Q: The target is a bacterial CBS domain-containing protein: MNVLDPVKSIMTTKLITVSTGDKLTAVKEIFDNNRIHHVPVVRYKELVGIISKTDFMHFLRGFNRNQEDRFVNEARMRAYNVEDIMTKGIAKLSPDDRINVALEVFLENRFHAVPVVSENGELEGILTTFDIIKAIAATKVTPEEILESKKQH

The starting minibinder is: DIYQLEQWLRAIEILFRIIEKQFKRYKKRGKDEDDDWFDFDDDDEEMYRLAKRLFRLYKELKKLLNRLKRQRR

A: All structures and outcomes here come from computation, not from measurement.

Q: What is the expected effect of Q4D+L50K on binding?

A: Essentially none is expected, so the starting design stays. In the binder's first helix, Gln4 rests against the target's Leu147 and Lys150, whereas Asp4 only grazes the target. In the second helix, Lys50 keeps the leucine's contacts with target Ile133, Lys134 and Ala137 but loses Phe130. Lysine's long hydrocarbon stem may partly stand in for leucine.

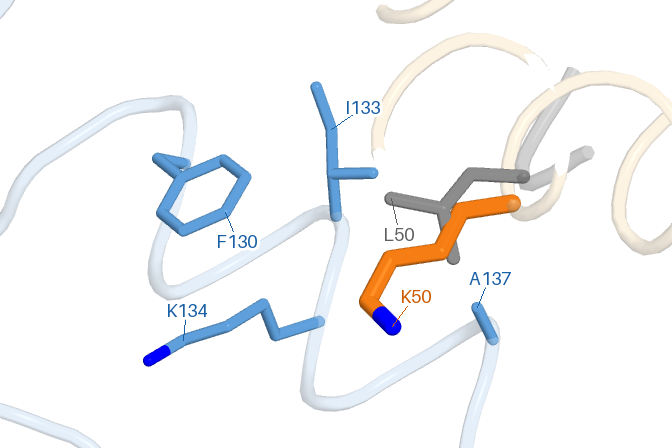
L50K beside target Phe130, Ile133, Lys134 and Ala137, with the old side chain gray, the new one orange and target residues blue. Dashes in these pictures mark polar contacts in a single prediction; the discussion ignores those that don't recur across predictions.

Q: True or false: I14N+L54F makes the design a weaker binder.

A: True, it is predicted to be weaker, and is dropped. Ile14, in the first helix, lies against target Leu103, Glu104 and Leu107, while Asn14 keeps only Leu107. In the second helix, Phe54 touches target Ile136 and Ala137, as leucine does. A polar amide on a largely greasy patch is a plausible cause, though the phenylalanine may share the blame.

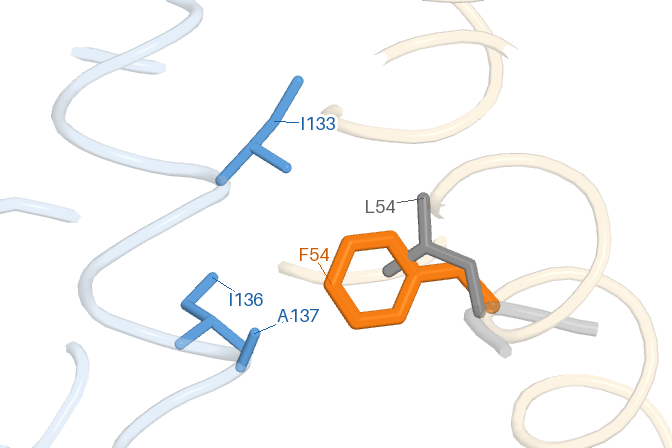
L54F with target Ile133, Ile136 and Ala137.

Q: Is binding stronger or weaker with K21R+R25E?

A: Stronger, by prediction, and this becomes the best design so far. Both positions are in the first helix. Lys21 hydrogen-bonds to the backbone of target Leu107, and arginine, with more donor groups, reaches the backbone of Asn109 too. Arg25 has no steady partner, but Glu25 hydrogen-bonds to target His112. Either new bond could account for the gain.

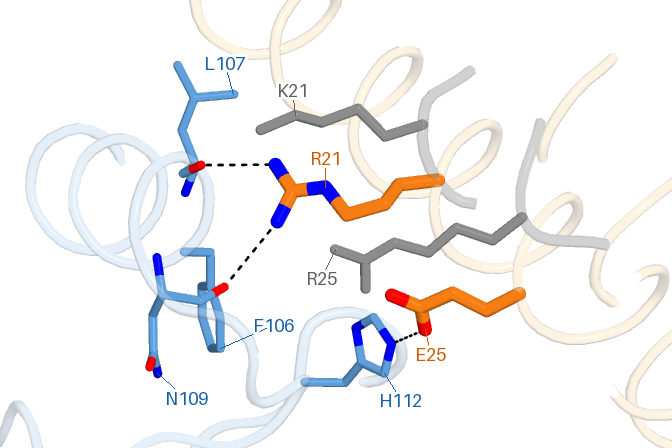
K21R+R25E with target Phe106, Leu107, Asn109 and His112.

Q: Does M47S+L50F leave affinity intact?

A: Yes, predicted affinity is about the same, and the pair is not kept. In the second helix, Met47 covers target Phe130 and Ile133, which the short serine hardly reaches. Phe50 keeps target Ile133 and Ala137 and trades Lys134 for Ile136. The larger ring may make up for the smaller neighbor, or both positions may simply be tolerant.

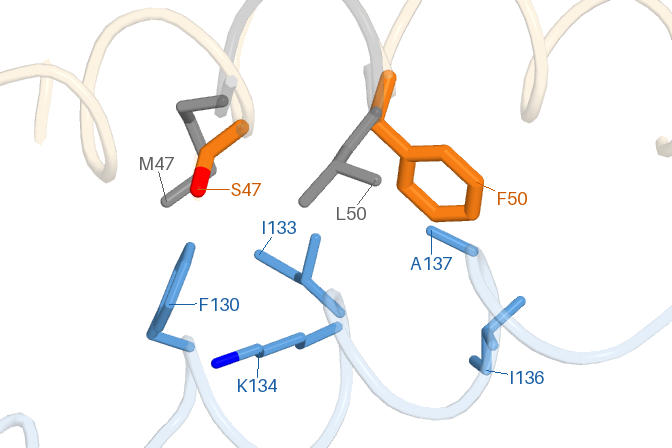
M47S+L50F with target Phe130, Ile133, Lys134, Ile136 and Ala137.

Q: Is the E33K+W37E variant a poorer binder than the best design so far?

A: No, it is modelled as equivalent and is set aside. Both mutations are in the loop between the binder's helices. Lys33 loses the glutamate's salt bridge to target Arg61 and hydrogen bond to His58. Trp37 contacts target His37, Lys53 and Thr54, while Glu37 touches only Met57. Losing so much at no clear cost suggests that these loop contacts contribute little.

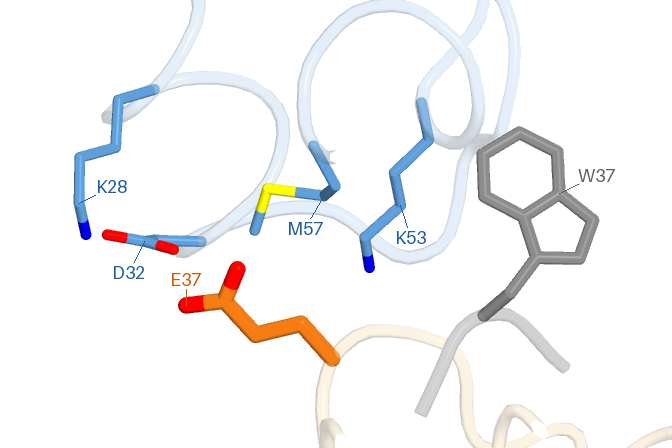
W37E with target Lys28, Asp32, Lys53 and Met57, the old binder laid onto the new pose.

Q: Where does D1N+E60Q stand relative to the best design so far?

A: Level with it in the predictions, so nothing changes. Asp1, at the binder's N-terminus, touches target Lys150, and Glu60, in the second helix, touches target Pro143. Their neutral amide counterparts only brush the same spots, so neither negative charge seems important.

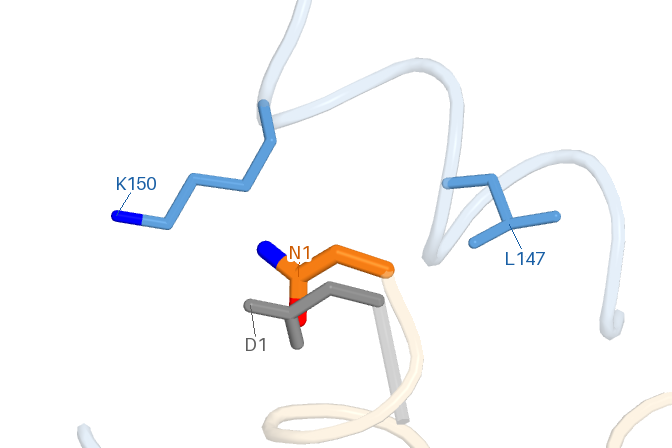
D1N with target Leu147 and Lys150.

Q: What should L61S+L64I do to binding?

A: It is expected to diminish binding and is discarded. Late in the second helix, Leu61 lies on target Pro143 and Ile146, but serine keeps only Pro143. Ile64 retains the leucine's contacts with target Pro143 and Leu147 and adds Glu144. The binder's Trp8 also loses target Met1 and Asn2, so thinner hydrophobic cover here may unsettle the packing nearby.

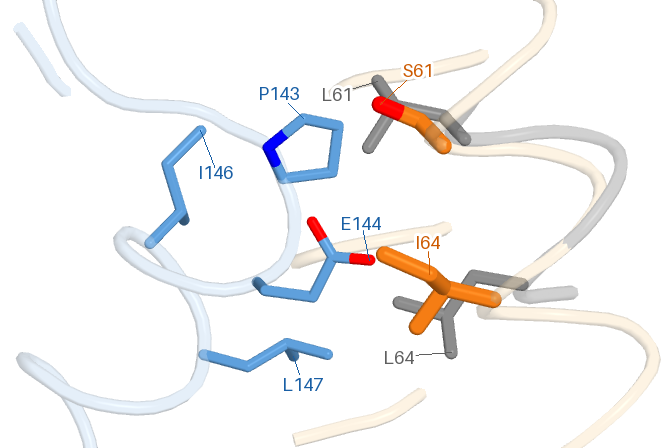
L61S+L64I with target Pro143, Glu144, Ile146 and Leu147.

Q: True or false: Y3L+W8D+E46L+L54F weakens binding.

A: True, predicted binding is far weaker, and the variant is dropped. It cannot be placed reliably on the target, so only the old contacts can be read. The binder's Tyr3 and Glu46 make glancing contacts and Leu54 touches target Ile136, but Trp8, in the first helix, nestles among target Met1, Asn2, Val3, Ile136 and Ile146. Replacing that ring with a small charged group is the likeliest cause, although four simultaneous mutations leave this unproven.

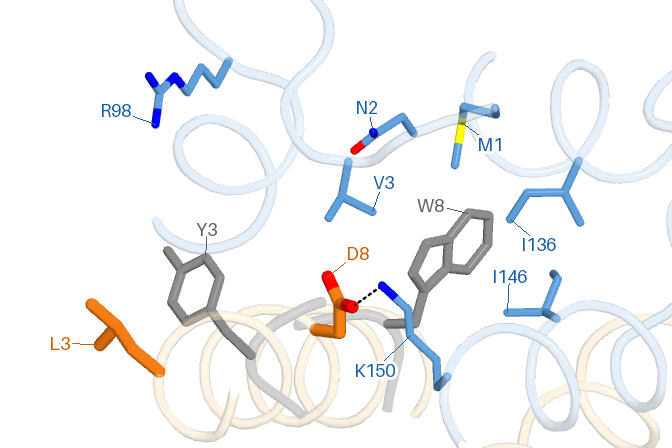
Y3L+W8D with target Met1, Asn2, Val3, Arg98, Ile136, Ile146 and Lys150.

Q: Which word fits binding with A11L+Q22Y, stronger or weaker?

A: Weaker, by a wide predicted margin, so it is not kept. Again, no trustworthy bound arrangement emerges. Before the change, the first helix sets Ala11 against target Val3 and Gln22 against target His112. Both replacements are bulkier, and leucine may not fit where a methyl group sits, but the tyrosine could also be responsible.

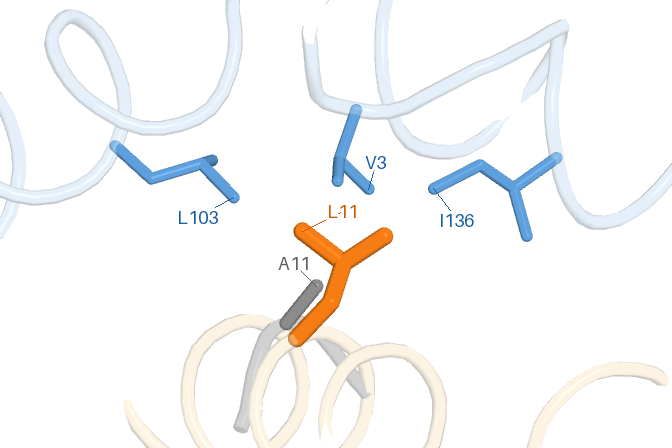
A11L with target Val3, Leu103 and Ile136.

Q: Is affinity unchanged by D1S+Q4L?

A: No, predicted affinity increases, making this the best design so far. Ser1 only skims target Leu147 and Lys150, whereas aspartate rests on Lys150. The binder's new Leu4 keeps the glutamine's contact with the target's Leu4 and adds target Ile146. A hydrophobic side chain between two hydrophobic partners could explain the gain, though the serine may contribute.

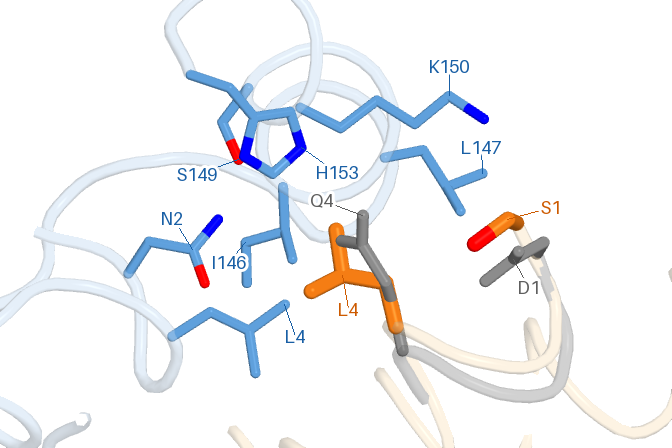
D1S+Q4L with target Asn2, Leu4, Ile146, Leu147, Ser149, Lys150 and His153.

Q: Does R53D make a poorer binder?

A: No, the computed result is about equal, and arginine stays. From the second helix, Arg53 touches target Ala137 and hydrogen-bonds to its backbone, while aspartate makes no lasting contact. As this is the only mutation, that bond appears dispensable.

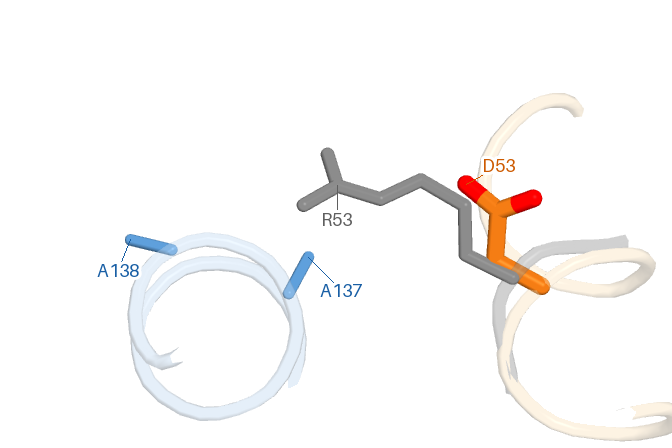
R53D with target Ala137 and Ala138.

Q: How does A11Q+R21Y compare with the best design so far?

A: It is predicted to fall far behind and is discarded. Gln11 adds target Asn100 and Leu103 to alanine's contact with Val3, but more contact need not mean a better fit. Tyr21 leans on target Arg110, giving up arginine's hydrogen bonds to the backbone of Phe106, Leu107 and Asn109. The binder's Glu25 also loses its bond to target His112. Crowding at position 11, the lost bonds, or both could be the cause.

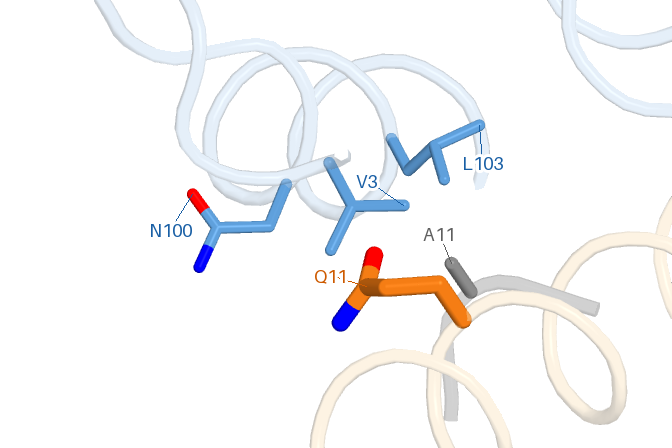
A11Q with target Val3, Asn100 and Leu103.

Q: What effect is expected from L54I?

A: It is expected to enhance binding and becomes the best design so far. Ile54 keeps the leucine's contacts with target Ile136 and Ala137 and adds Ile133, although the binder's Leu15 loses target Ile132. The two side chains are equal in size, so branching closer to the backbone probably fits this hydrophobic stretch of target helix better.

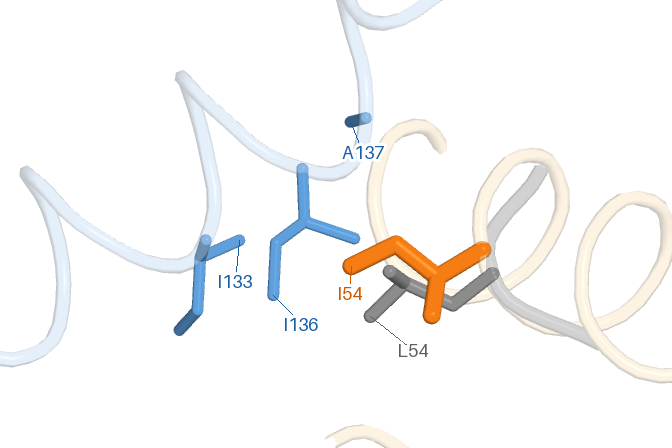
L54I with target Ile133, Ile136 and Ala137.

Q: True or false: Y3W+Q7K+K27F+R73Q gives a weaker binder.

A: False, it is predicted to be stronger and is now the best design so far. Early in the first helix, Trp3 settles against target Leu4 and Gln152, where tyrosine makes only faint contact. Lys7 gives up glutamine's hydrogen bond to target Asn100, and positions 27 and 73 have no steady target contact before or after. The binder's Ser1 gains backbone-to-backbone hydrogen bonds with target Ile146 and Ser149. The larger ring may help secure the target's tail, but no single mutation can be credited.

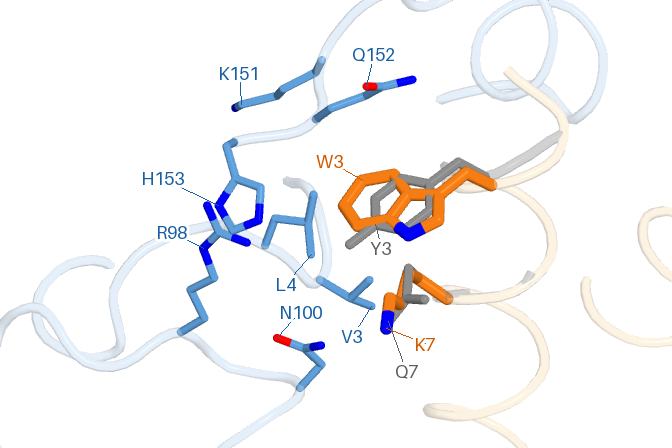
Y3W+Q7K with target Val3, Leu4, Arg98, Asn100, Lys151, Gln152 and His153.

Q: Stronger or weaker binding for L61S+L64V?

A: Weaker in the model, so both leucines stay. Ser61 still touches target Pro143, while the shorter Val64 keeps Pro143 but loses Leu147. The binder's Trp8 again loses target Met1 and Asn2. Both trials with Ser61 fare worse, which points to the serine, though position 64 changes each time too.

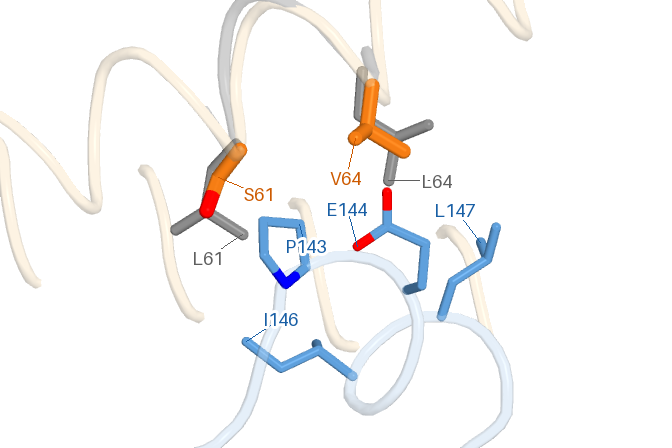
L61S+L64V with target Pro143, Glu144, Ile146 and Leu147.

Q: Does affinity hold with S1R+W3F+M47E+E60R?

A: No, predicted affinity drops, and the set is not adopted. Arg1 loses serine's backbone hydrogen bonds to target Ile146, Leu147 and Ser149, and Phe3 loses tryptophan's hold on target Leu4 and Gln152. Glu47 still touches target Phe130 and Ile133, now bringing a charge to greasy partners, and Arg60 rests on target Pro143. The loosened N-terminus is a likely cause, though the glutamate could add to it.

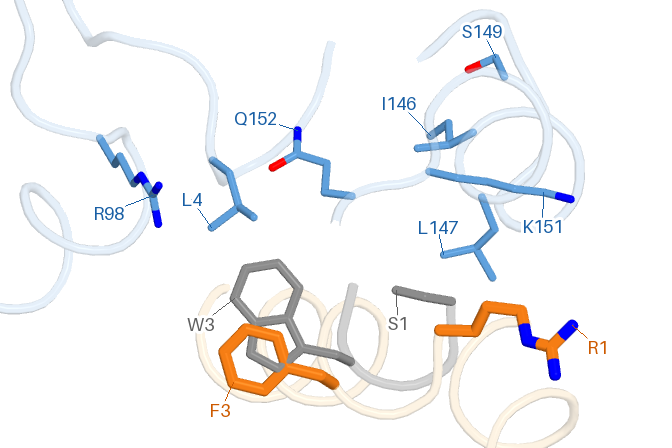
S1R+W3F with target Leu4, Arg98, Ile146, Leu147, Ser149, Lys151 and Gln152.

Q: Is the S1H variant a poorer binder than the best design so far?

A: Yes, it is predicted to be poorer, and serine stays. His1 lies against target Leu147 but loses all the backbone hydrogen bonds of Ser1. As with arginine, the larger side chain probably keeps the binder's backbone from lining up with the target's tail.

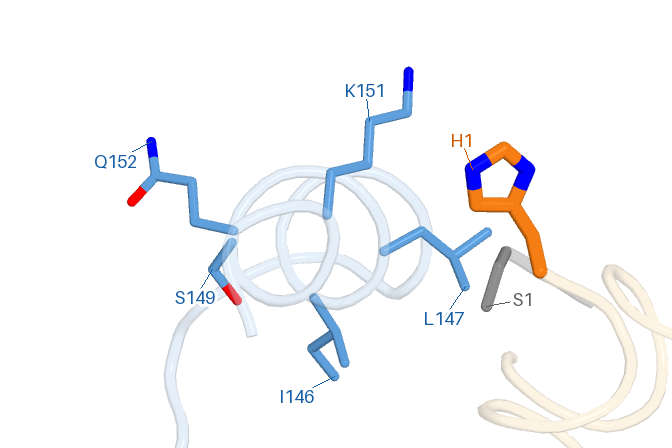
S1H with target Ile146, Leu147, Ser149, Lys151 and Gln152.

Q: Which design is best overall?

A: The one carrying D1S+Y3W+Q4L+Q7K+K21R+R25E+K27F+L54I+R73Q. It is predicted to bind far better than the start, with a confidently modelled interface. Its sequence is: SIWLLEKWLRAIEILFRIIERQFKEYFKRGKDEDDDWFDFDDDDEEMYRLAKRIFRLYKELKKLLNRLKRQRQ

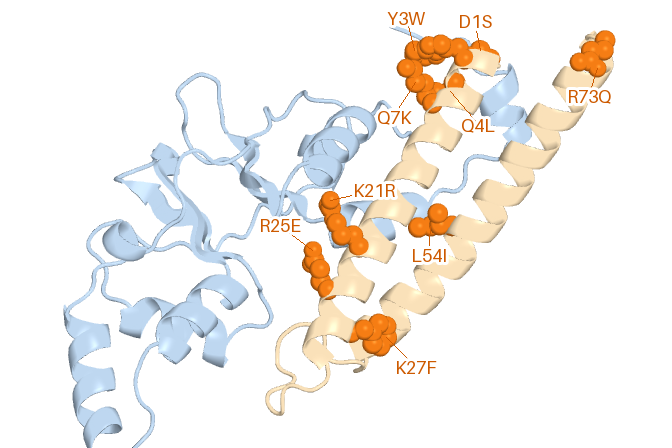
The whole final complex, with the target pale blue, the binder pale orange and side chains that differ from the start as orange spheres.

Q: What does this target want from a binder?

A: The predictions favor a hydrophobic face spread over both binder helices. Trp8 and a small Ala11 sit by the target's N-terminus, and Ile14, Leu15 and Ile18 cover the patch around target Leu103 and Leu107. Ile54 fits target Ile133, Ile136 and Ala137, while Leu61 and Leu64 cover target Pro143.

At one edge, the predictions favor Arg21 for bonding to the target's backbone and Glu25 for target His112. At the other, they favor a small Ser1 against the target's tail, with Trp3 and Leu4 packing beside it. The loop and positions 50 and 53 appear more forgiving.

They argue most directly against bulk at position 1. From combined mutations, and so less certainly, they also discourage enlarging Ala11, putting tyrosine at 21 or phenylalanine at 54, and placing small polar or charged residues at 8, 14 or 61.